Changing a nanobody against the bacterial toxin CcdB, one trial at a time

The target is the toxin CcdB from Pantoea.

Target, numbered from the first residue shown: MQFDVYSHKNGKKYPYLVEVQSYLIDTPGRLMVAPLALPGEFVGSGELYPEVLVNGSKYRVVTTDIASVPVKALGDKVGDVSQYEAAIKNAIFRLFWGF

Starting nanobody, numbered straight along the chain: QVQLVESGGGLVQAGGSLRLSCAASGSIANVISMGWYRQAPGKQRELVAAINRRGIIYYADSVKGRFTLSRDNAKNTVYLQMNSLKPEDTAVYYCNVFDYRDYWGQGTQVTVSS

Co-folded model of the target and the binder:
């Protein structure tokens, strides 16, 4: 479901991925995700890279690294960041529409 | 490098109007967008309205038809005309300038009483 957080089975750079794709859009075998980075491991800031809490820990949504991943590369669901929907949508909007 | 001066907040009754202004100065030649965010107590900051370099204006759904953003390029100033104000519009309003970095004004309180 959109804004669910998954572990990344083969991820070396970012431990978690957030689903940013609407469940209404079917893309068999693939899913659009944004990585989550620990603040100390990522230098981006501001509204382009929103802060979210996942199980009490802070992460930044790496909006500029949004990508399609194979569904098979997703591990377990580890959280949900739907409470940050407005901030994440704003960051995506900012990236793709230039605001 | 960018300085923002906000004005125009205050207390109004529901159905009333306010006009916010934000003047930008400094290194503003490469600004991508200017606009307004707001933050109510206990909520995340949300985009209200913004104008980008191409002159395209965005409005949040909650304010469309009631708020009007305009820009005076000669003064590097944006204005937010807020009409038909509702209690849910109560928030601190922040001017924002974006040039890959976010610059924020100090914020101005808007309070809409019922």
């Amino acid at each position: 479901m959109q804004f669910d957080v998954y572990s990344h089975k083969n991820g070396k750079k970012y431990p978690y991925l957030v689903e940013v794709q609407s469940y209404l859009i079917d893309t068999p075998g693939r899913l659009m995700v944004a990585p989550l980075a620990l603040p100390g491991e990522f230098v981006g800031s501001g509204e382009l890279y929103p802060e979210v809490l996942v199980n009490g820990s802070k992460y930044r949504v790496v909006t500029t690294d949004i990508a399609s991943v194979p569904v098979k590369a997703l591990g377990d669901k580890v959280g949900d960041v739907s409470q940050y929907e407005a901030a994440i949508k704003n960051a995506i909007f900012r990236l793709f529409w230039g605001f | 490098q960018v300085q923002l001066v906000e004005s125009g907040g205050g207390l109004v009754q529901a159905g009333g109007s306010l006009r916010l202004s934000c003047a930008a100065s400094g290194s503003i030649a490469n600004v991508i967008s200017m606009g307004w965010y707001r933050q109510a107590p206990g909520k995340q900051r949300e985009l209200v309205a913004a104008i980008n370099r191409r002159g395209i204006i965005y409005y949040a759904d909650s304010v469309k038809g009631r708020f009007t953003l305009s820009r005076d390029n000669a003064k590097n100033t944006v204005y937010l005309q807020m009409n038909s104000l509702k209690p849910e519009d109560t928030a601190v309003y922040y001017c924002n300038v974006f040039d890959y970095r976010d610059y924020w004004g100090q914020g101005t309180q808007v309070t809409v009483s019922s």

The structures here are models, and each verdict on binding comes from how well a predicted interface rates, not from a measurement.

What happens when the starting nanobody, our first reference, takes Asn52Tyr + Tyr58Ile in its second binding loop (CDR2) and Asp102His in its third (CDR3)? The triple mutant is a far poorer predicted binder, so the reference stays. In the reference, Asn52 and Tyr58 pack against the target's Phe99, and Tyr58 also reaches Phe93. Asp102 forms a salt bridge with the target's Arg94 and hydrogen-bonds to the backbone of Glu47. The mutant has no dependable modelled placement, so its new contacts can't be read. Losing the negative charge at 102 may contribute, but the three changes can't be separated.

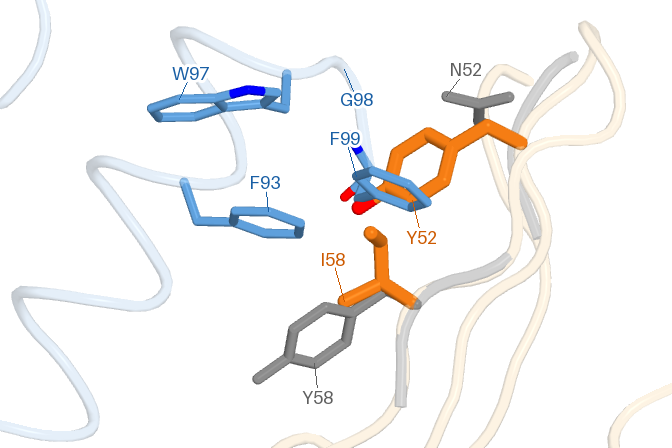
Close-up of Asn52Tyr and Tyr58Ile, with the variant laid onto the earlier design's pose: old side chains gray, new ones orange, and target residues Phe93, Trp97, Gly98 and Phe99 blue. Each close-up shows one of several predicted models, with close polar atoms joined by dashes; the text follows the consensus of the predictions, so the two can differ.

Does a larger, aromatic side chain at CDR2 position 57, through Ile57Phe, change the prediction? Hardly: the mutant is about as good a predicted binder as the reference, which is kept. Ile57 sits at the margin of the interface and only grazes the target's Phe99. Phe57 does the same, so the added size probably finds nothing new to press against.

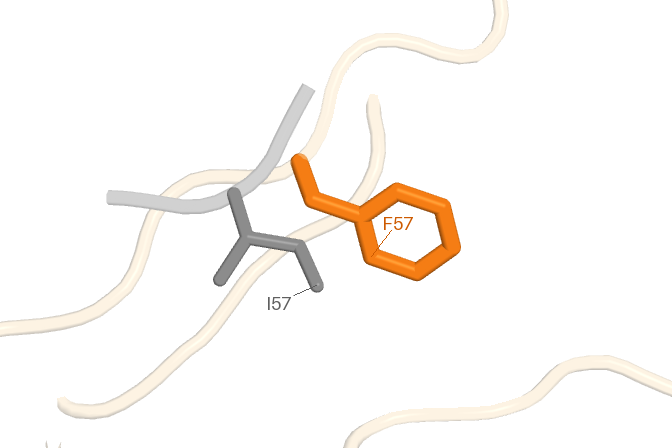
Close-up of Ile57Phe, where no target residue is close enough to be drawn.

What if Ile32Arg in the first binding loop (CDR1) is joined by Tyr100Gly + Asp102Ser in CDR3? This combination is a far poorer predicted binder, and the reference holds. Ile32 packs on the target's Gly98, Tyr100 has no lasting contact, and Asp102 holds Arg94 and Glu47 as before. The model can't place the mutant reliably. Serine has no charge with which to keep the salt bridge to Arg94, a plausible part of the trouble, though the trial doesn't isolate it.

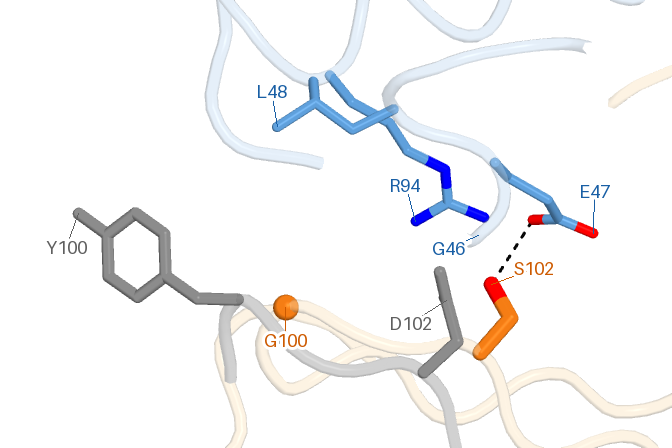
Close-up of Asp102Ser and Tyr100Gly, with target residues Gly46, Glu47, Leu48 and Arg94.

Can CDR3 do without two of its aromatic rings, as in Phe98Ile + Tyr100Gly? The pair makes a far poorer predicted binder, and the reference is unchanged. Phe98 packs on the target's Arg94 and Phe99, whereas Tyr100 has no steady partner. Isoleucine is greasy but lacks a flat ring, which may suit those neighbors less well. With no trustworthy pose for the mutant, and two changes made together, that remains a suggestion.

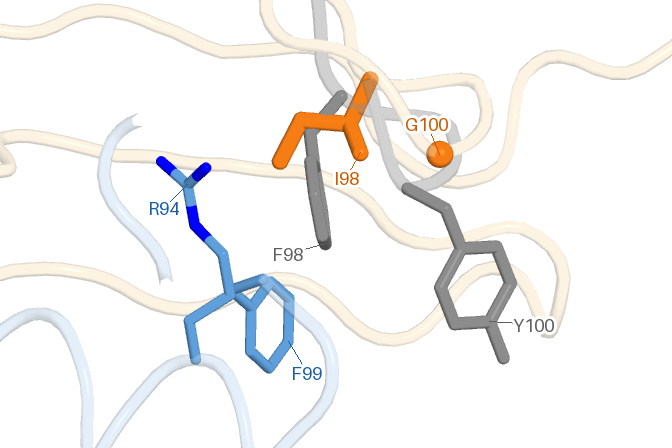
Close-up of Phe98Ile and Tyr100Gly, with target residues Arg94 and Phe99.

How does the interface respond to one mutation in each binding loop: Ser33Gln in CDR1, Ala50Asp in CDR2 and Asp102Gly in CDR3? Together they give a far poorer predicted binder, so nothing is carried forward. Ser33 hydrogen-bonds to the backbone of the target's Phe99 and packs on that residue, as does little Ala50. Asp102 supplies the salt bridge to Arg94. Glycine has no side chain to replace it, while Asp50 would put a charge near an aromatic ring. Either could hurt, but the mutant's pose is too uncertain to tell.

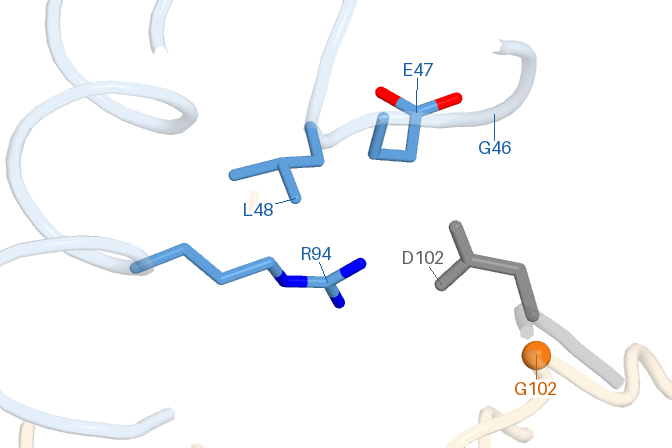
Close-up of Asp102Gly, with the variant laid onto the earlier design's pose and target residues Gly46, Glu47, Leu48 and Arg94.

And if the ring at CDR3 position 98 is enlarged instead, by Phe98Trp alone? This mutant is a better predicted binder and becomes the new reference. Phe98 packs on the target's Arg94 and Phe99; Trp98 keeps both and adds Leu48 and Gly98. The likely reason is size: tryptophan offers a broader aromatic surface to a patch that already accepts a ring. As a single mutation, it can be credited with the gain.

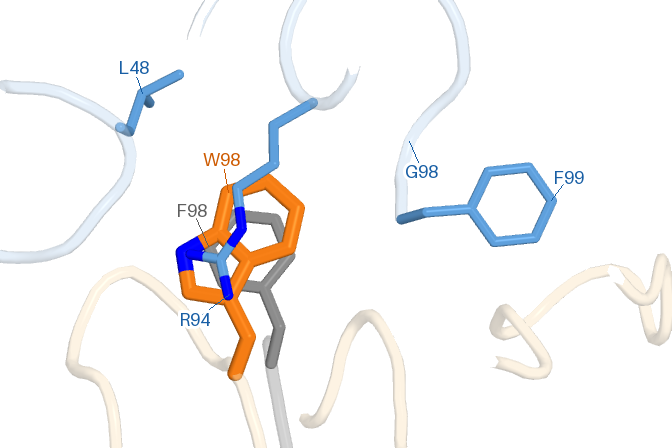
Close-up of Phe98Trp, with target residues Leu48, Arg94, Gly98 and Phe99.

Now that Trp98 is in place, does it matter if its CDR3 neighbor changes by Tyr100Ile? The result is about as good a predicted binder, and the reference stays as it is. Tyr100 makes only a glancing contact with the target's Ser45, and Ile100 makes none that lasts. Little is lost because little was there, so the side chain at this position seems to matter little in this setting.

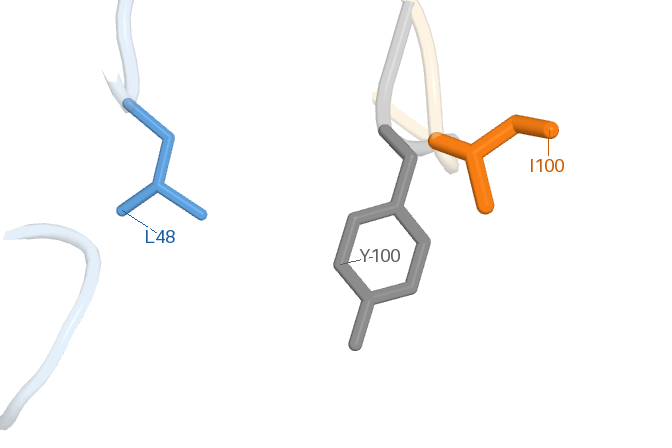
Close-up of Tyr100Ile, with target residue Leu48.

What does Asp102Ser do in CDR3 when nothing else is altered? It yields a poorer predicted binder, and the aspartate is retained. Asp102 pairs with the target's Arg94 and hydrogen-bonds to the backbone of Glu47. Ser102 still hydrogen-bonds to Glu47, but the salt bridge is gone. Other contacts fall away too: the binder's Arg45 loses its salt bridge with Glu47, Trp104 stops packing there, and Trp98 leaves Gly98. Serine is polar but uncharged, which probably explains why it can't stand in.

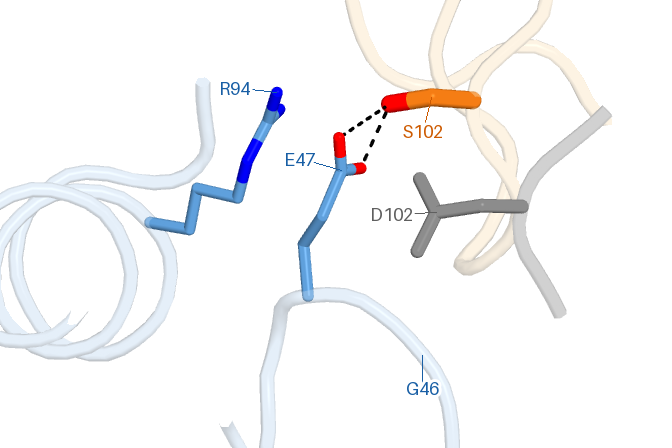
Close-up of Asp102Ser, with target residues Gly46, Glu47 and Arg94.

Could bulkier side chains serve at two positions while a third is stripped bare, as in Ala50Ile + Asn96Gly + Asp102Tyr? No: the triple mutant is a far poorer predicted binder. In the reference, Ala50 of CDR2 packs on the target's Phe99, while Asn96 and Asp102 of CDR3 both engage Arg94. Glycine can't offer the side-chain hydrogen bond of asparagine, and tyrosine doesn't carry aspartate's negative charge. Those losses may add up, but the model gives no firm pose from which to apportion them.

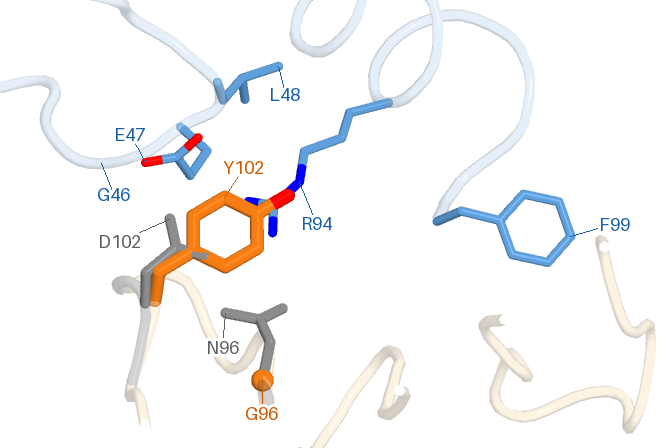
Close-up of Asp102Tyr and Asn96Gly, with the variant laid onto the earlier design's pose and target residues Gly46, Glu47, Leu48, Arg94 and Phe99.

What follows from trimming three side chains at once, with Ile57Ala + Tyr58Ser in CDR2 and Asp102Ser in CDR3? A far poorer predicted binder, leaving the reference in place. Ile57 only skims the target's Phe99, but Tyr58 packs on Phe93 and Phe99, and Asp102 bonds to Arg94 and Glu47. The loss at 102 fits the poorer result of Asp102Ser alone. How much the smaller CDR2 side chains add is unclear, since the mutant's placement is unreliable.

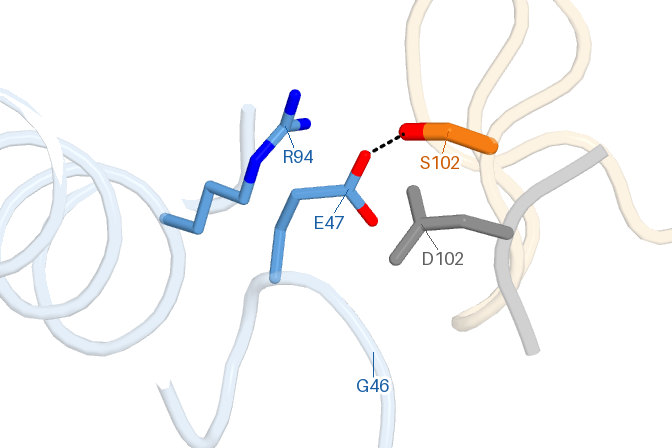
Close-up of Asp102Ser, with target residues Gly46, Glu47 and Arg94.

Would more greasy bulk in CDR2 help against the target's Phe99, using Ala50Ile + Asn52Leu? The double mutant is a far poorer predicted binder, and the reference survives again. Ala50 and Asn52 both already pack on Phe99. Isoleucine is larger than alanine and may crowd a tight spot, while leucine gives up asparagine's polar group. No confident arrangement emerges for the mutant, so neither change can be singled out.

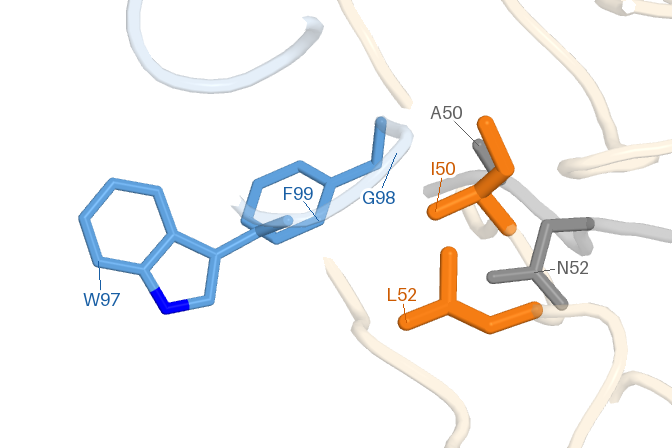
Close-up of Asn52Leu and Ala50Ile, with target residues Trp97, Gly98 and Phe99.

How do three modest swaps fare together: Ala29Ser in CDR1 with Ile56Leu + Tyr58Asn in CDR2? They make a better predicted binder, and all three enter the reference. Position 29 has no steady contact before or after. Leu56 packs on the target's Phe99 just as Ile56 did, and Asn58 keeps Tyr58's partners, Phe93 and Phe99. Elsewhere, the binder's Ile32 now packs on Gly98 and Tyr37 on Glu47, while Leu47 shifts from Phe93 to Asn90 and Asp102 no longer packs on Glu47. These mixed changes don't show which mutation helps.

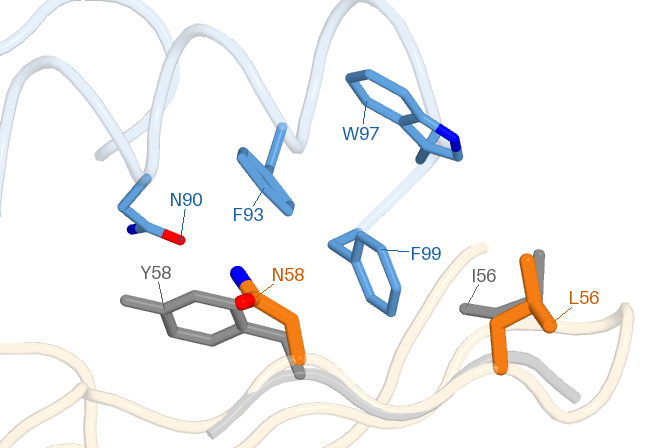
Close-up of Tyr58Asn and Ile56Leu, with the old binder laid onto the new pose and target residues Asn90, Phe93, Trp97 and Phe99.

Can CDR3 residues that don't touch the target still matter, as tested by Tyr100Gly + Arg101Glu? It seems so: the pair is a better predicted binder and is carried forward. Neither position has a lasting target contact before or after the change. Arg101Glu reverses a charge and Tyr100Gly removes a large side chain, but the contacts don't explain the gain, nor can it be assigned to one mutation.

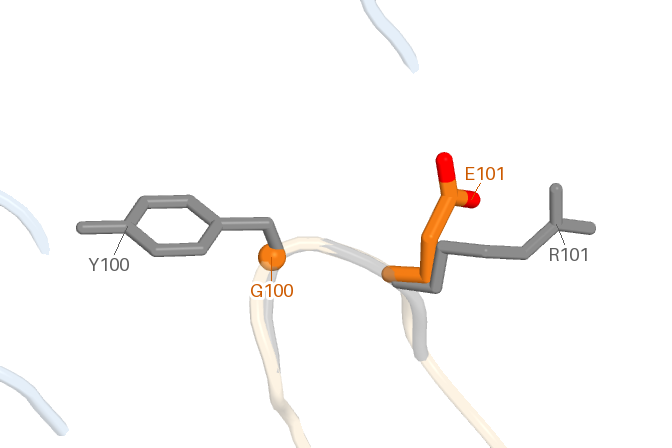
Close-up of Tyr100Gly and Arg101Glu, where no target residue is close enough to be drawn.

Is an aromatic ring still needed at CDR3 position 98, or will Trp98Ile do? Isoleucine gives a far poorer predicted binder, and Trp98 stays. Trp98 packs on the target's Leu48, Arg94, Gly98 and Phe99; Ile98 keeps only Arg94. Ala50 and Leu56 also lose their packing on Phe99, and Asp102 loses its hydrogen bond to the backbone of Glu47. The smaller, ringless side chain probably leaves too much of the patch uncovered.

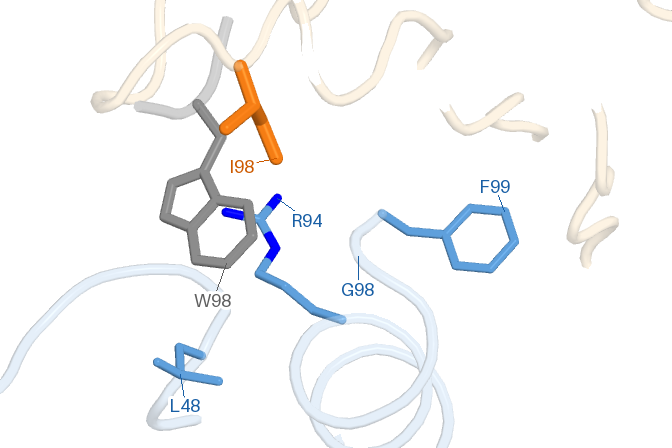
Close-up of Trp98Ile, with target residues Leu48, Arg94, Gly98 and Phe99.

What about Ile32Arg + Asn58Tyr + Trp98Leu, which touches all three binding loops and returns position 58 to its original tyrosine? The outcome is a far poorer predicted binder, with no change to the reference. Arg32 scarcely reaches the target's Gly98, and Leu98 packs only on Arg94. Tyr58 still meets Phe93 and Phe99. Hydrogen bonds from Ser33 to Phe99's backbone, Tyr37 to Asn90 and Asn96 to Arg94 disappear as well. The reduced contact of leucine is a likely factor, but not an isolated one.

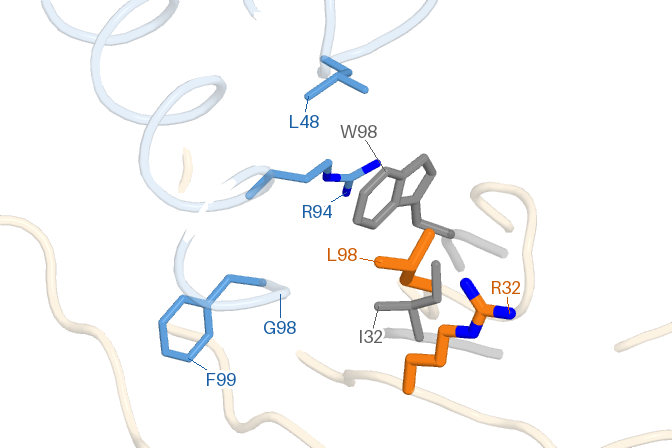
Close-up of Trp98Leu and Ile32Arg, with target residues Leu48, Arg94, Gly98 and Phe99.

Do the polar side chains at 33 and 96 tolerate replacement, in Ser33Gln + Ile57Thr + Asn96Ile? This trio is a far poorer predicted binder, so the reference remains. Ser33 of CDR1 hydrogen-bonds to the backbone of the target's Phe99, and Asn96 of CDR3 to Arg94; Ile57 barely meets Phe99. Isoleucine's side chain can't form a hydrogen bond, so the link from 96 should be lost. The mutant's pose is too doubtful to confirm this or to weigh the other two.

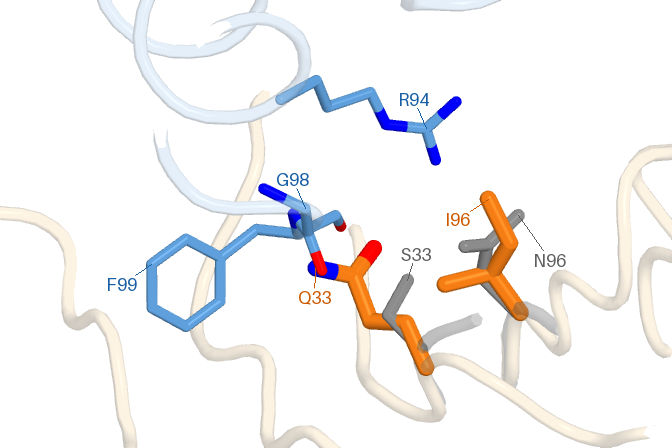
Close-up of Ser33Gln and Asn96Ile, with the variant laid onto the earlier design's pose and target residues Arg94, Gly98 and Phe99.

Does CDR2 accept Ile57Pro + Asn58Ser? Together they make a far poorer predicted binder, and neither is kept. Pro57 grazes the target's Phe99 much as Ile57 did. Ser58 still packs on Phe99 but loses Phe93, and the neighboring Leu56 no longer packs on Phe99. Serine is smaller than asparagine, which may account for the shorter reach; proline's rigidity could also disturb the loop. The trial can't divide the blame.

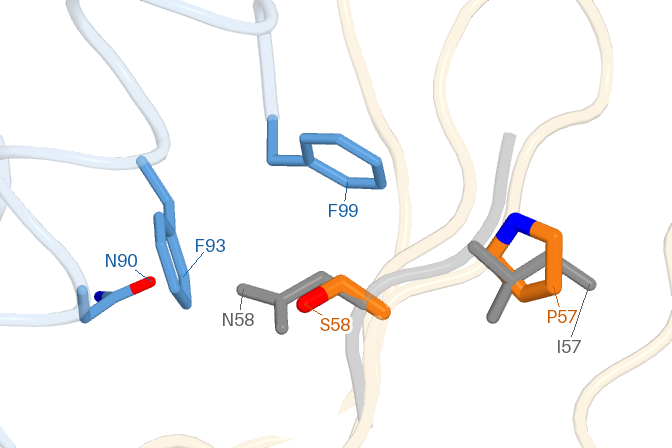
Close-up of Asn58Ser and Ile57Pro, with target residues Asn90, Phe93 and Phe99.

Can a polar side chain replace the ring at CDR3 position 98, with Trp98Gln? The mutant is a poorer predicted binder, and the tryptophan is kept. Gln98 packs on the target's Arg94 and Phe99 and gains a hydrogen bond to the backbone of Phe99, but Leu48 and Gly98 are lost. Ala50 also leaves Phe99, and Asp102 drops its hydrogen bond to Glu47's backbone. One new polar link apparently doesn't make up for the lost aromatic surface.

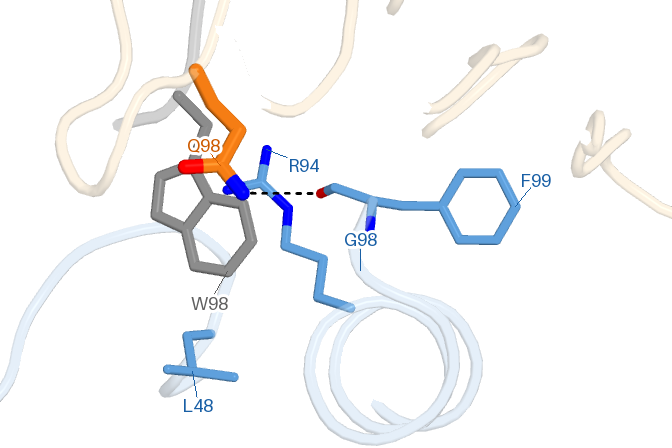
Close-up of Trp98Gln, with target residues Leu48, Arg94, Gly98 and Phe99.

The overall best is therefore the reference carrying Ala29Ser + Ile56Leu + Tyr58Asn + Phe98Trp + Tyr100Gly + Arg101Glu, a far better predicted binder than the starting nanobody.

Best design: QVQLVESGGGLVQAGGSLRLSCAASGSISNVISMGWYRQAPGKQRELVAAINRRGLINYADSVKGRFTLSRDNAKNTVYLQMNSLKPEDTAVYYCNVWDGEDYWGQGTQVTVSS

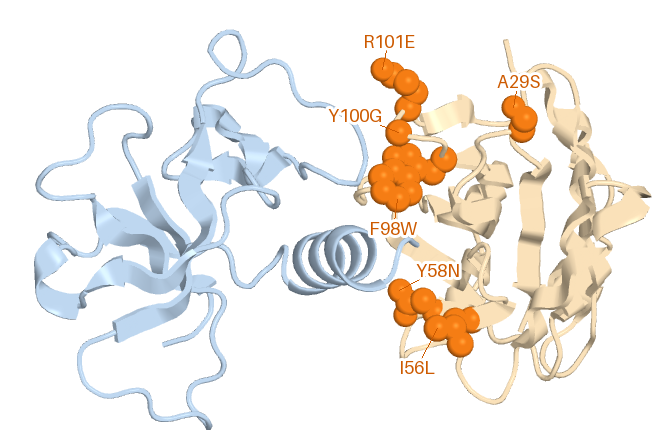
The whole final complex, with the target pale blue, the binder pale orange, and the side chains that differ from the start shown as orange spheres.

What does this target want from a binder? The predictions favor a broad aromatic side chain at binder position 98, where tryptophan covers the target's Leu48, Arg94, Gly98 and Phe99; phenylalanine, isoleucine and glutamine each rate lower in single comparisons. They also favor a negative charge at 102 to pair with Arg94: serine alone is poorer, and every combination replacing this aspartate fares badly. Around Phe99, it seems prudent to keep Ser33, small Ala50 and polar Asn52, along with Asn96 facing Arg94 and greasy Ile32 near Gly98, though these were only changed in company. Leucine at 56 and asparagine at 58 belong to a helpful set, without proof that either helps alone. Position 57 accepts phenylalanine without gain, and position 100 accepts isoleucine. The benefit of Gly100 with Glu101 is a reminder that some predicted gains have no visible contact behind them. What to avoid, on this evidence, is shrinking the ring at 98, removing the charge at 102, or altering several contact residues at once.